Scientist: The starting design is a nanobody against a recombinase family protein from Actinomycetes, possibly just one domain of it.

Target sequence: MARTAILYARSNRRENVDRQVRELEEWCDRAGVVPVSTVAEVAIGVRASRRCKQVLMDAAAGLADLVLIRDVSRLSEDPAQLEQIIGEHRSRLAISREDRHH

Starting nanobody: QVQLQESGGGLVQAGGSLRLSCAASAAISSSTQMGWYRQAPGKERAAAAAAFNGGFGLAADSVKGRFTISRDNAKNTVYLQMNSLKPEDTAVYYCAAFDLSSPGGDYWGQGTQVTVSS

Predicted complex (target, then binder):
């Protein structure tokens, strides 16, 4: 029973977004996870975008098992918002670079 | 600019079926994610089903096994087959299209009412 994921990539530069997507796809291959959607955006804001929030809500509704991101800062660089998102969505977040936050 | 038009709503008895249609005014690329969202009285709008751009049609947990989304790209149309309807499925159903290649590419229909009587 393969888990499903929405891949979410965000950076201020296209080449960084493309690199994130490739990394997330490789993670899925190694983990046996099915990537059912890829949401990739070039964005310069600090807070979670409308599309980021939509991805989280779609997964929360059960449209996919996981939201896969490179690291938590892809969701938001606003500490208070990030803590809220993680608190609400932790059980459905998967992080490809979890140990790089140290 | 894409306009979305829902149809197929109405009144149905519990246990019944309905098929909703959503026609787009222009060709929808295969990379555009389409879905059905619903809003019951006094509640926030919530996902019901999505046709993801990898060809995956998925239903939300609350309707899994009962609702099926399908897409006819030749007709620029997405469908929601709703079986084994329950009174709690009563809501306004909205079609949405998310063109992920464009920052402003989120489109919503006007909604169609579905009422399931007990």
């Amino acid at each position: 029973m393969a888990r499903t994921a929405i891949l979410y990539a965000r950076s201020n530069r296209r080449e960084n977004v493309d690199r994130q997507v490739r990394e997330l796809e490789e993670w899925c291959d190694r983990a046996g996870v099915v990537p059912v959607s890829t949401v990739a955006e070039v964005a310069i804001g600090v807070r979670a975008s409308r599309r980021c929030k939509q991805v989280l809500m779609d997964a929360a509704a059960g449209l996919a098992d996981l939201v896969l991101i490179r690291d938590v800062s892809r969701l938001s660089e606003d500490p208070a918002q990030l803590e809220q998102i993680i608190g609400e969505h932790r059980s459905r977040l998967a992080i490809s670079r979890e140990d790089r936050h140290h | 600019q894409v306009q979305l038009q829902e149809s197929g709503g109405g009144l149905v008895q519990a246990g019944g079926s309905l098929r909703l249609s959503c026609a787009a005014s222009a060709a929808i690329s295969s990379s555009t994610q389409m879905g059905w969202y619903r809003q019951a009285p006094g509640k926030e709008r919530a996902a019901a089903a999505a046709a993801f751009n990898g060809g995956f049609g998925l239903a939300a947990d609350s309707v899994k096994g009962r609702f099926t989304i399908s897409r006819d790209n030749a007709k620029n149309t997405v469908y929601l087959q709703m079986n084994s309807l329950k009174p709690e499925d009563t809501a306004v159903y909205y079609c949405a299209a998310f063109d992920l290649s464009s920052p402003g590419g989120d489109y919503w229909g006007q909604g169609t009412q579905v009422t399931v009587s007990s």

Numbering is sequential along each chain, with no antibody scheme. How does the nanobody sit?

Colleague: Every structure and outcome here is a computer prediction, with no binding measurements behind it. The nanobody covers a strand, nearby loop residues and a helical surface. In CDR1, Q33 hydrogen-bonds to the target's S37. In CDR2, F52 lies against the target's V36, S37 and L63, while F56 and L58 also meet V36.

In CDR3, F98 rests on the target's Q54 and L100 on its V39. The backbones of D99, L100 and S102 hydrogen-bond to the target's R51, and D106 forms salt bridges with its R50 and R51.

The framework takes part too. Y37 hydrogen-bonds to the target's Q54 and D58, A47 touches its L63, and A60 and D61 meet its A61, the latter through a hydrogen bond between backbones.

Scientist: Take the starting design as the reference, meaning the best so far. What does the nanobody mutation T32→Y do in CDR1?

Colleague: It underperforms badly in silico. T32 has no steady contact with the target, yet with tyrosine there the complex cannot be placed reliably. The contacts don't explain this. A bulky ring might disturb the loop that presents the neighboring Q33.

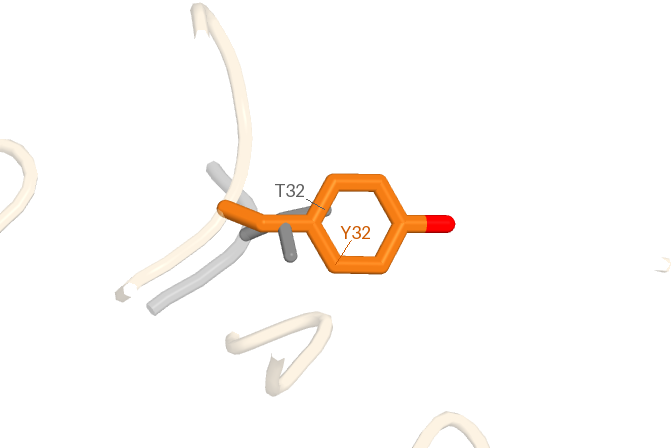
T32→Y in close-up, with the old side chain gray and the new one orange; target residues, blue in these views, are too distant to be drawn here. Each close-up shows one of several predicted models, with close polar atoms joined by dashes; the description keeps to bonds found in a majority of the models.

Scientist: What about F98→V in CDR3?

Colleague: Predicted affinity is far lower. The phenylalanine rests against the target's helical Q54, and the valine variant has no dependable docking arrangement. An aromatic ring offers a broad face to a glutamine side chain, whereas valine probably falls short of it.

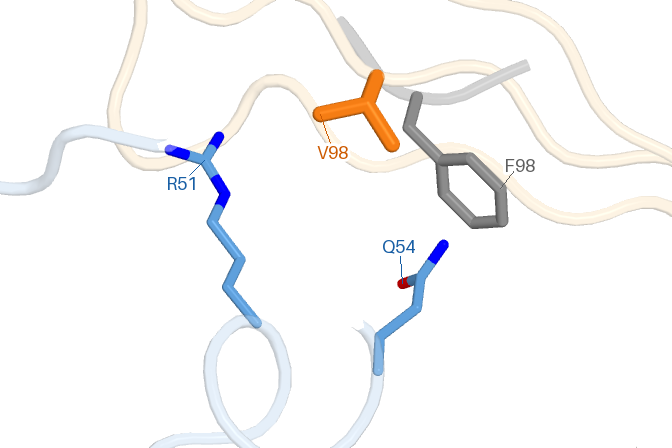
F98→V, shown with the target's R51 and Q54.

Scientist: How does N53→Y fare, in CDR2?

Colleague: The calculation strongly disfavors it. N53 only brushes the target's V36, S37 and T38, but with tyrosine the binding mode becomes uncertain. Those light contacts may understate its role: asparagine could suit the local loop shape or the space beside the strand in a way tyrosine does not.

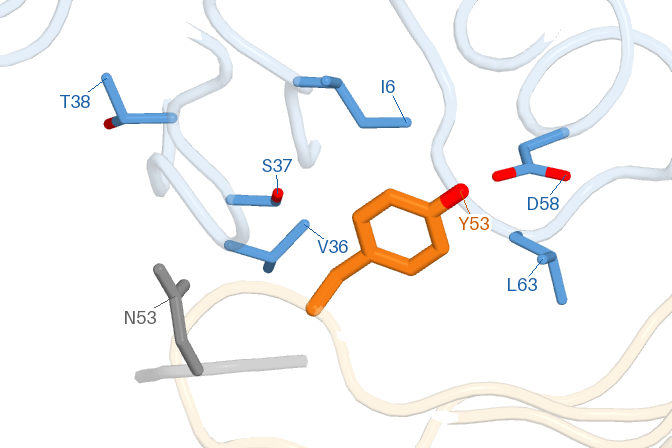
N53→Y laid onto the reference pose, with the target's I6, V36, S37, T38, D58 and L63.

Scientist: And G105→I in CDR3?

Colleague: That variant scores far below the reference. G105 grazes the target's R51, and isoleucine leaves no convincing placement. Glycine allows backbone shapes that a branched residue resists, so the mutation may distort the loop right beside the nanobody's salt-bridging D106.

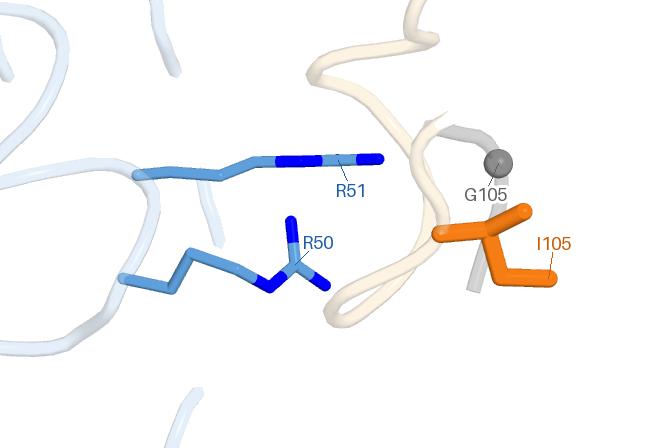
G105→I laid onto the reference pose, with the target's R50 and R51.

Scientist: What happens with S102→T, in the same loop?

Colleague: It is predicted to be damaging. S102 hydrogen-bonds to the target's R51 through its backbone, and with threonine the pose is no longer well defined. Threonine keeps the hydroxyl but branches next to the main chain, which might change the backbone geometry that bond needs.

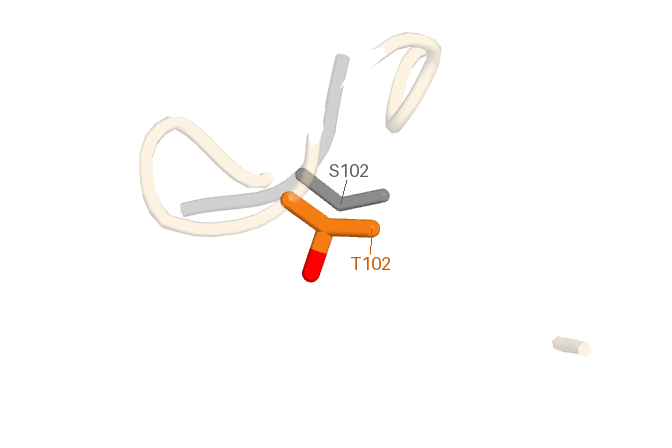
S102→T, with no target residue near enough to be drawn.

Scientist: What does the calculation make of D106→G?

Colleague: Predicted affinity drops sharply. The CDR3 aspartate lies against the target's R50 and pairs its negative charge with both R50 and R51. Glycine has no side chain to offer them, and the variant finds no reliable position. Losing those salt bridges is a plausible cause, perhaps along with a floppier loop.

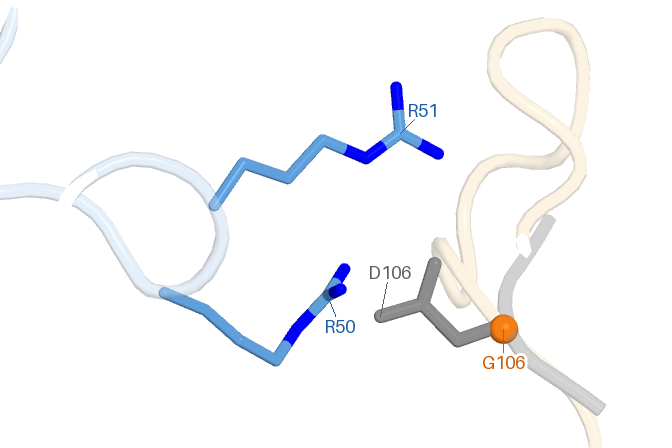
D106→G laid onto the reference pose, with the target's R50 and R51.

Scientist: And D106→E, at the same position?

Colleague: This also underperforms by a wide margin in silico. Glutamate keeps the charge, yet the salt-bridged arrangement gives way to an uncertain complex. Taken with glycine, this suggests that the target's arginines need a carboxylate at a particular distance, and glutamate's extra methylene may misplace it.

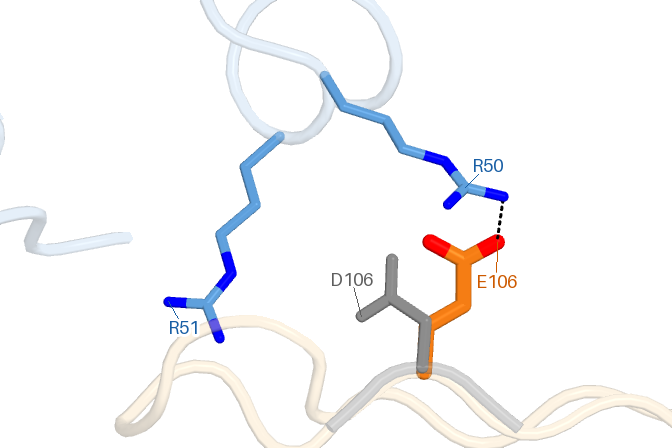
D106→E, shown with the target's R50 and R51.

Scientist: How does S102→R compare with the reference?

Colleague: It scores below it. The backbone hydrogen bond to the target's R51 survives, but elsewhere the nanobody's Y37 loses its hydrogen bond to the target's Q54. A positive side chain near an arginine-rich patch may shift the fit, though that link is only an inference.

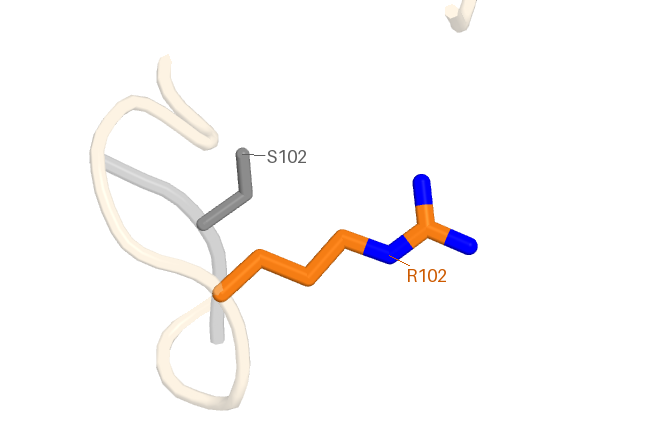
S102→R, with no target residue within drawing range.

Scientist: What about F52→L in CDR2?

Colleague: It is predicted to be severely damaging. F52 spans the target's V36, S37 and L63, a largely nonpolar patch where the strand meets loop residues. With leucine, the calculation cannot settle on a binding mode. Leucine is hydrophobic too, so the ring's size and flat shape probably matter.

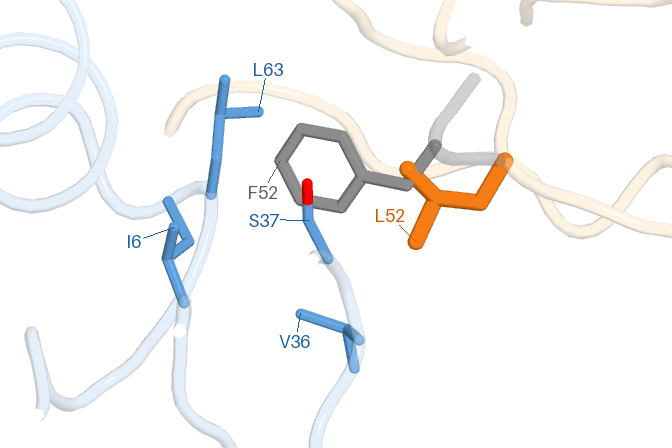
F52→L, shown with the target's I6, V36, S37 and L63.

Scientist: And N53→G, next door?

Colleague: Predicted affinity is much lower. Asparagine's glancing contacts with the target's V36, S37 and T38 give way to an unresolved pose. Since both tyrosine and glycine fare poorly, crowding alone cannot be the explanation. Asparagine may help organize CDR2, which the target contacts would not reveal.

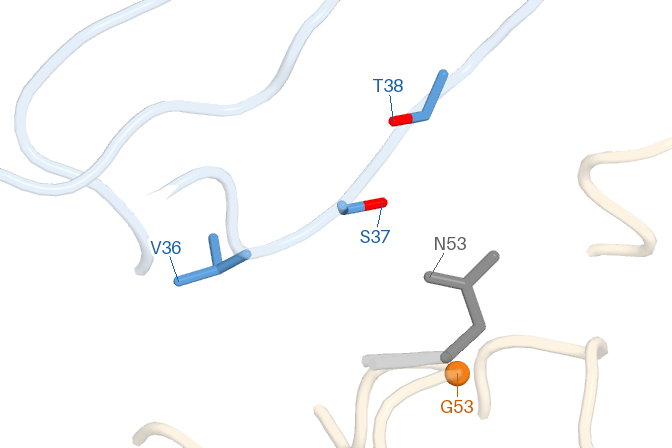
N53→G, shown with the target's V36, S37 and T38.

Scientist: What comes of Q33→N in CDR1?

Colleague: It outperforms the reference in silico. Asparagine keeps glutamine's hydrogen bond to the target's S37, and the nanobody's L58 gains contact with the target's L63. The same amide on a shorter, less flexible side chain may let the surfaces sit more snugly. This variant becomes the reference, so N33 carries forward.

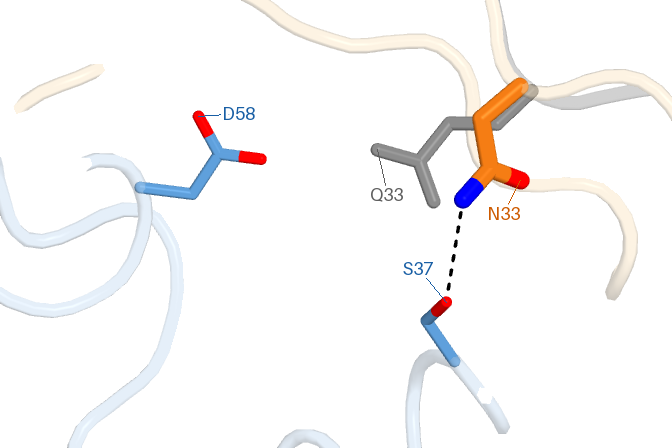
Q33→N, shown with the target's S37 and D58.

Scientist: On that background, what does F98→L do?

Colleague: The calculation disfavors it. Where phenylalanine rests firmly on the target's Q54, leucine only skims it. The setback is milder than valine's, although the backgrounds differ. Both results fit a need for the ring's reach and broad surface.

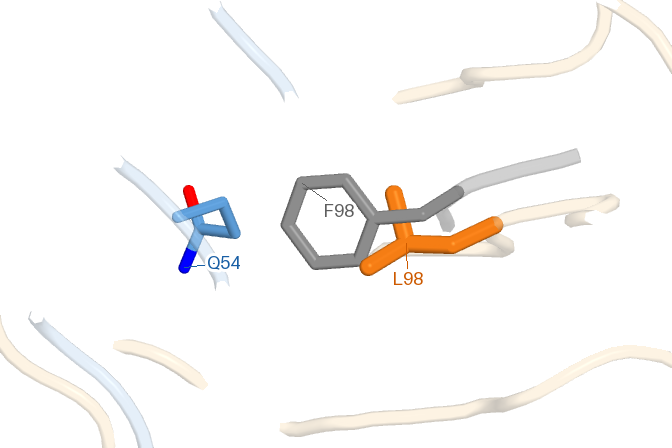
F98→L, shown with the target's Q54.

Scientist: How about N33→A?

Colleague: It scores well below the reference, a large loss. Alanine cannot supply the side-chain hydrogen bond to the target's S37, and the docking becomes unreliable. Glutamine and asparagine both make that bond, so the benefit of shortening seems to depend on keeping a polar group within reach.

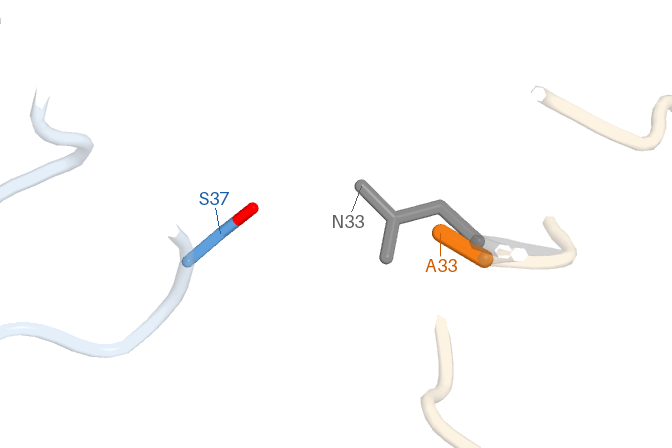
N33→A laid onto the reference pose, with the target's S37.

Scientist: What is the outcome for S102→L?

Colleague: It is predicted to be tolerated, scoring about level with the reference, which keeps its serine. Leucine preserves the backbone hydrogen bond to the target's R51. On this background, then, neither a hydroxyl nor small size looks essential. Threonine's branching near the backbone and arginine's charge remain possible explanations for their results, though both were tried alongside Q33.

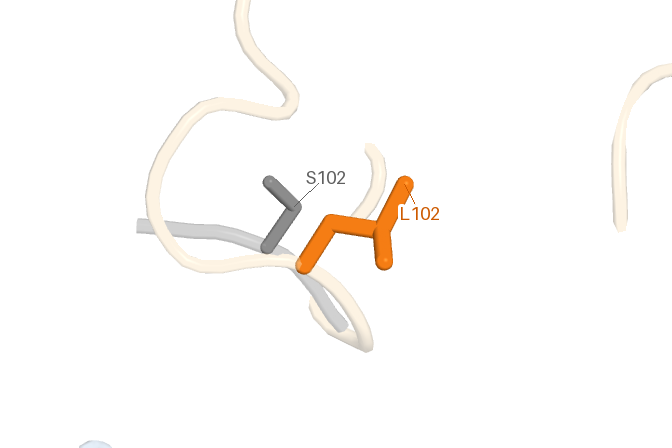
S102→L, with no target residue close enough to appear.

Scientist: And A59→E in CDR2?

Colleague: Predicted affinity is essentially unchanged, and the reference keeps its alanine. Both residues make only marginal contact with the target's G62 and L63. The glutamate probably points toward solvent, where its charge neither finds a partner nor gets in the way.

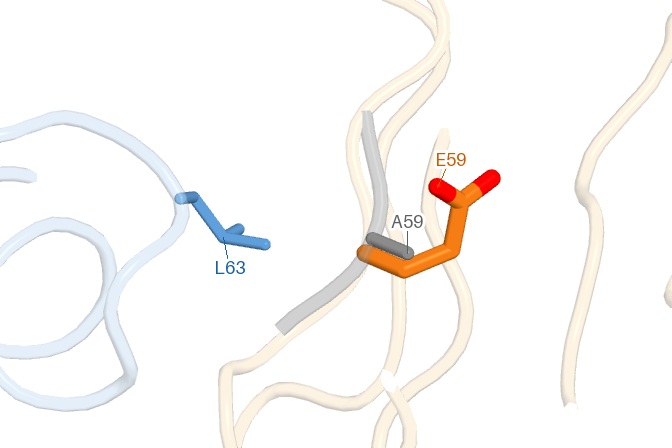
A59→E, shown with the target's L63.

Scientist: What does L58→V do, in the same CDR?

Colleague: It is predicted to be advantageous and becomes the reference. Leucine touches the target's V36 and L63, whereas valine keeps only L63. The lost contact doesn't explain a gain. Perhaps the compact side chain fits more easily, or steadies the nanobody's local backbone, while its F52 and F56 still cover the target's V36.

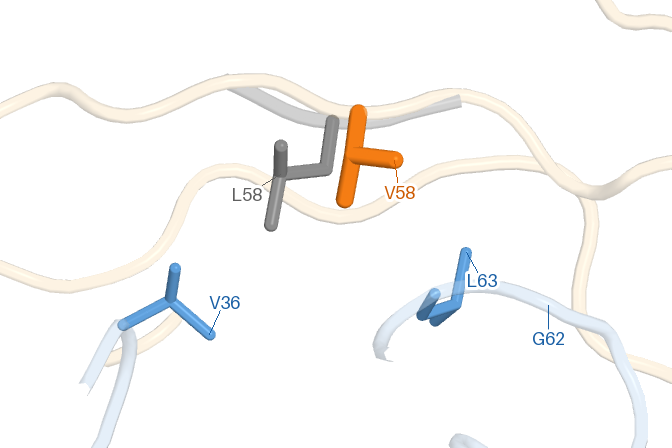
L58→V, shown with the target's V36, G62 and L63.

Scientist: Which design comes out best overall?

Colleague: The one carrying Q33→N and L58→V. It scores far above the starting design, although its predicted interface is only moderately confident and real binding remains unknown.

Final nanobody: QVQLQESGGGLVQAGGSLRLSCAASAAISSSTNMGWYRQAPGKERAAAAAAFNGGFGVAADSVKGRFTISRDNAKNTVYLQMNSLKPEDTAVYYCAAFDLSSPGGDYWGQGTQVTVSS

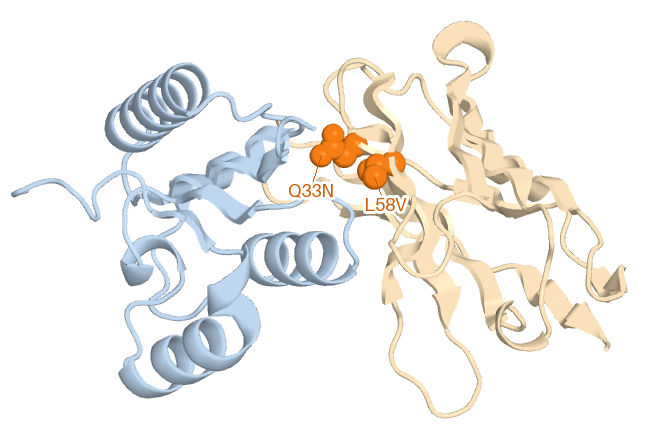
The whole final complex, with the target pale blue, the nanobody pale orange and the side chains that differ from the start as orange spheres.

Scientist: So what does this target want from a binder?

Colleague: Around the target's strand and loops, the predictions favor a short amide at nanobody position 33 to hydrogen-bond with S37, an aromatic F52 over V36, S37 and L63, and a compact hydrophobic V58 against L63. On the helical surface, they favor the ring of the nanobody's F98 against Q54, and aspartate at 106 for R50 and R51. The CDR3 backbone at 99 and 102 also holds the target's R51. The nanobody's Y37 bonds to the target's Q54 and D58, and other contacts come from nanobody residues A47, F56, A60, D61 and L100, but none of these is tested by mutation.

The predictions argue against aliphatic replacements for the nanobody's F52 and F98, alanine at 33, and either glycine or glutamate at 106. They also favor keeping its T32, N53 and G105, despite their slight or absent target contacts. Position 59 accepts glutamate, and 102 accepts leucine, while threonine and arginine there are disfavored. The predicted gains come from trimming side chains while preserving their chemistry: amide for amide at 33, and hydrophobic for hydrophobic at 58.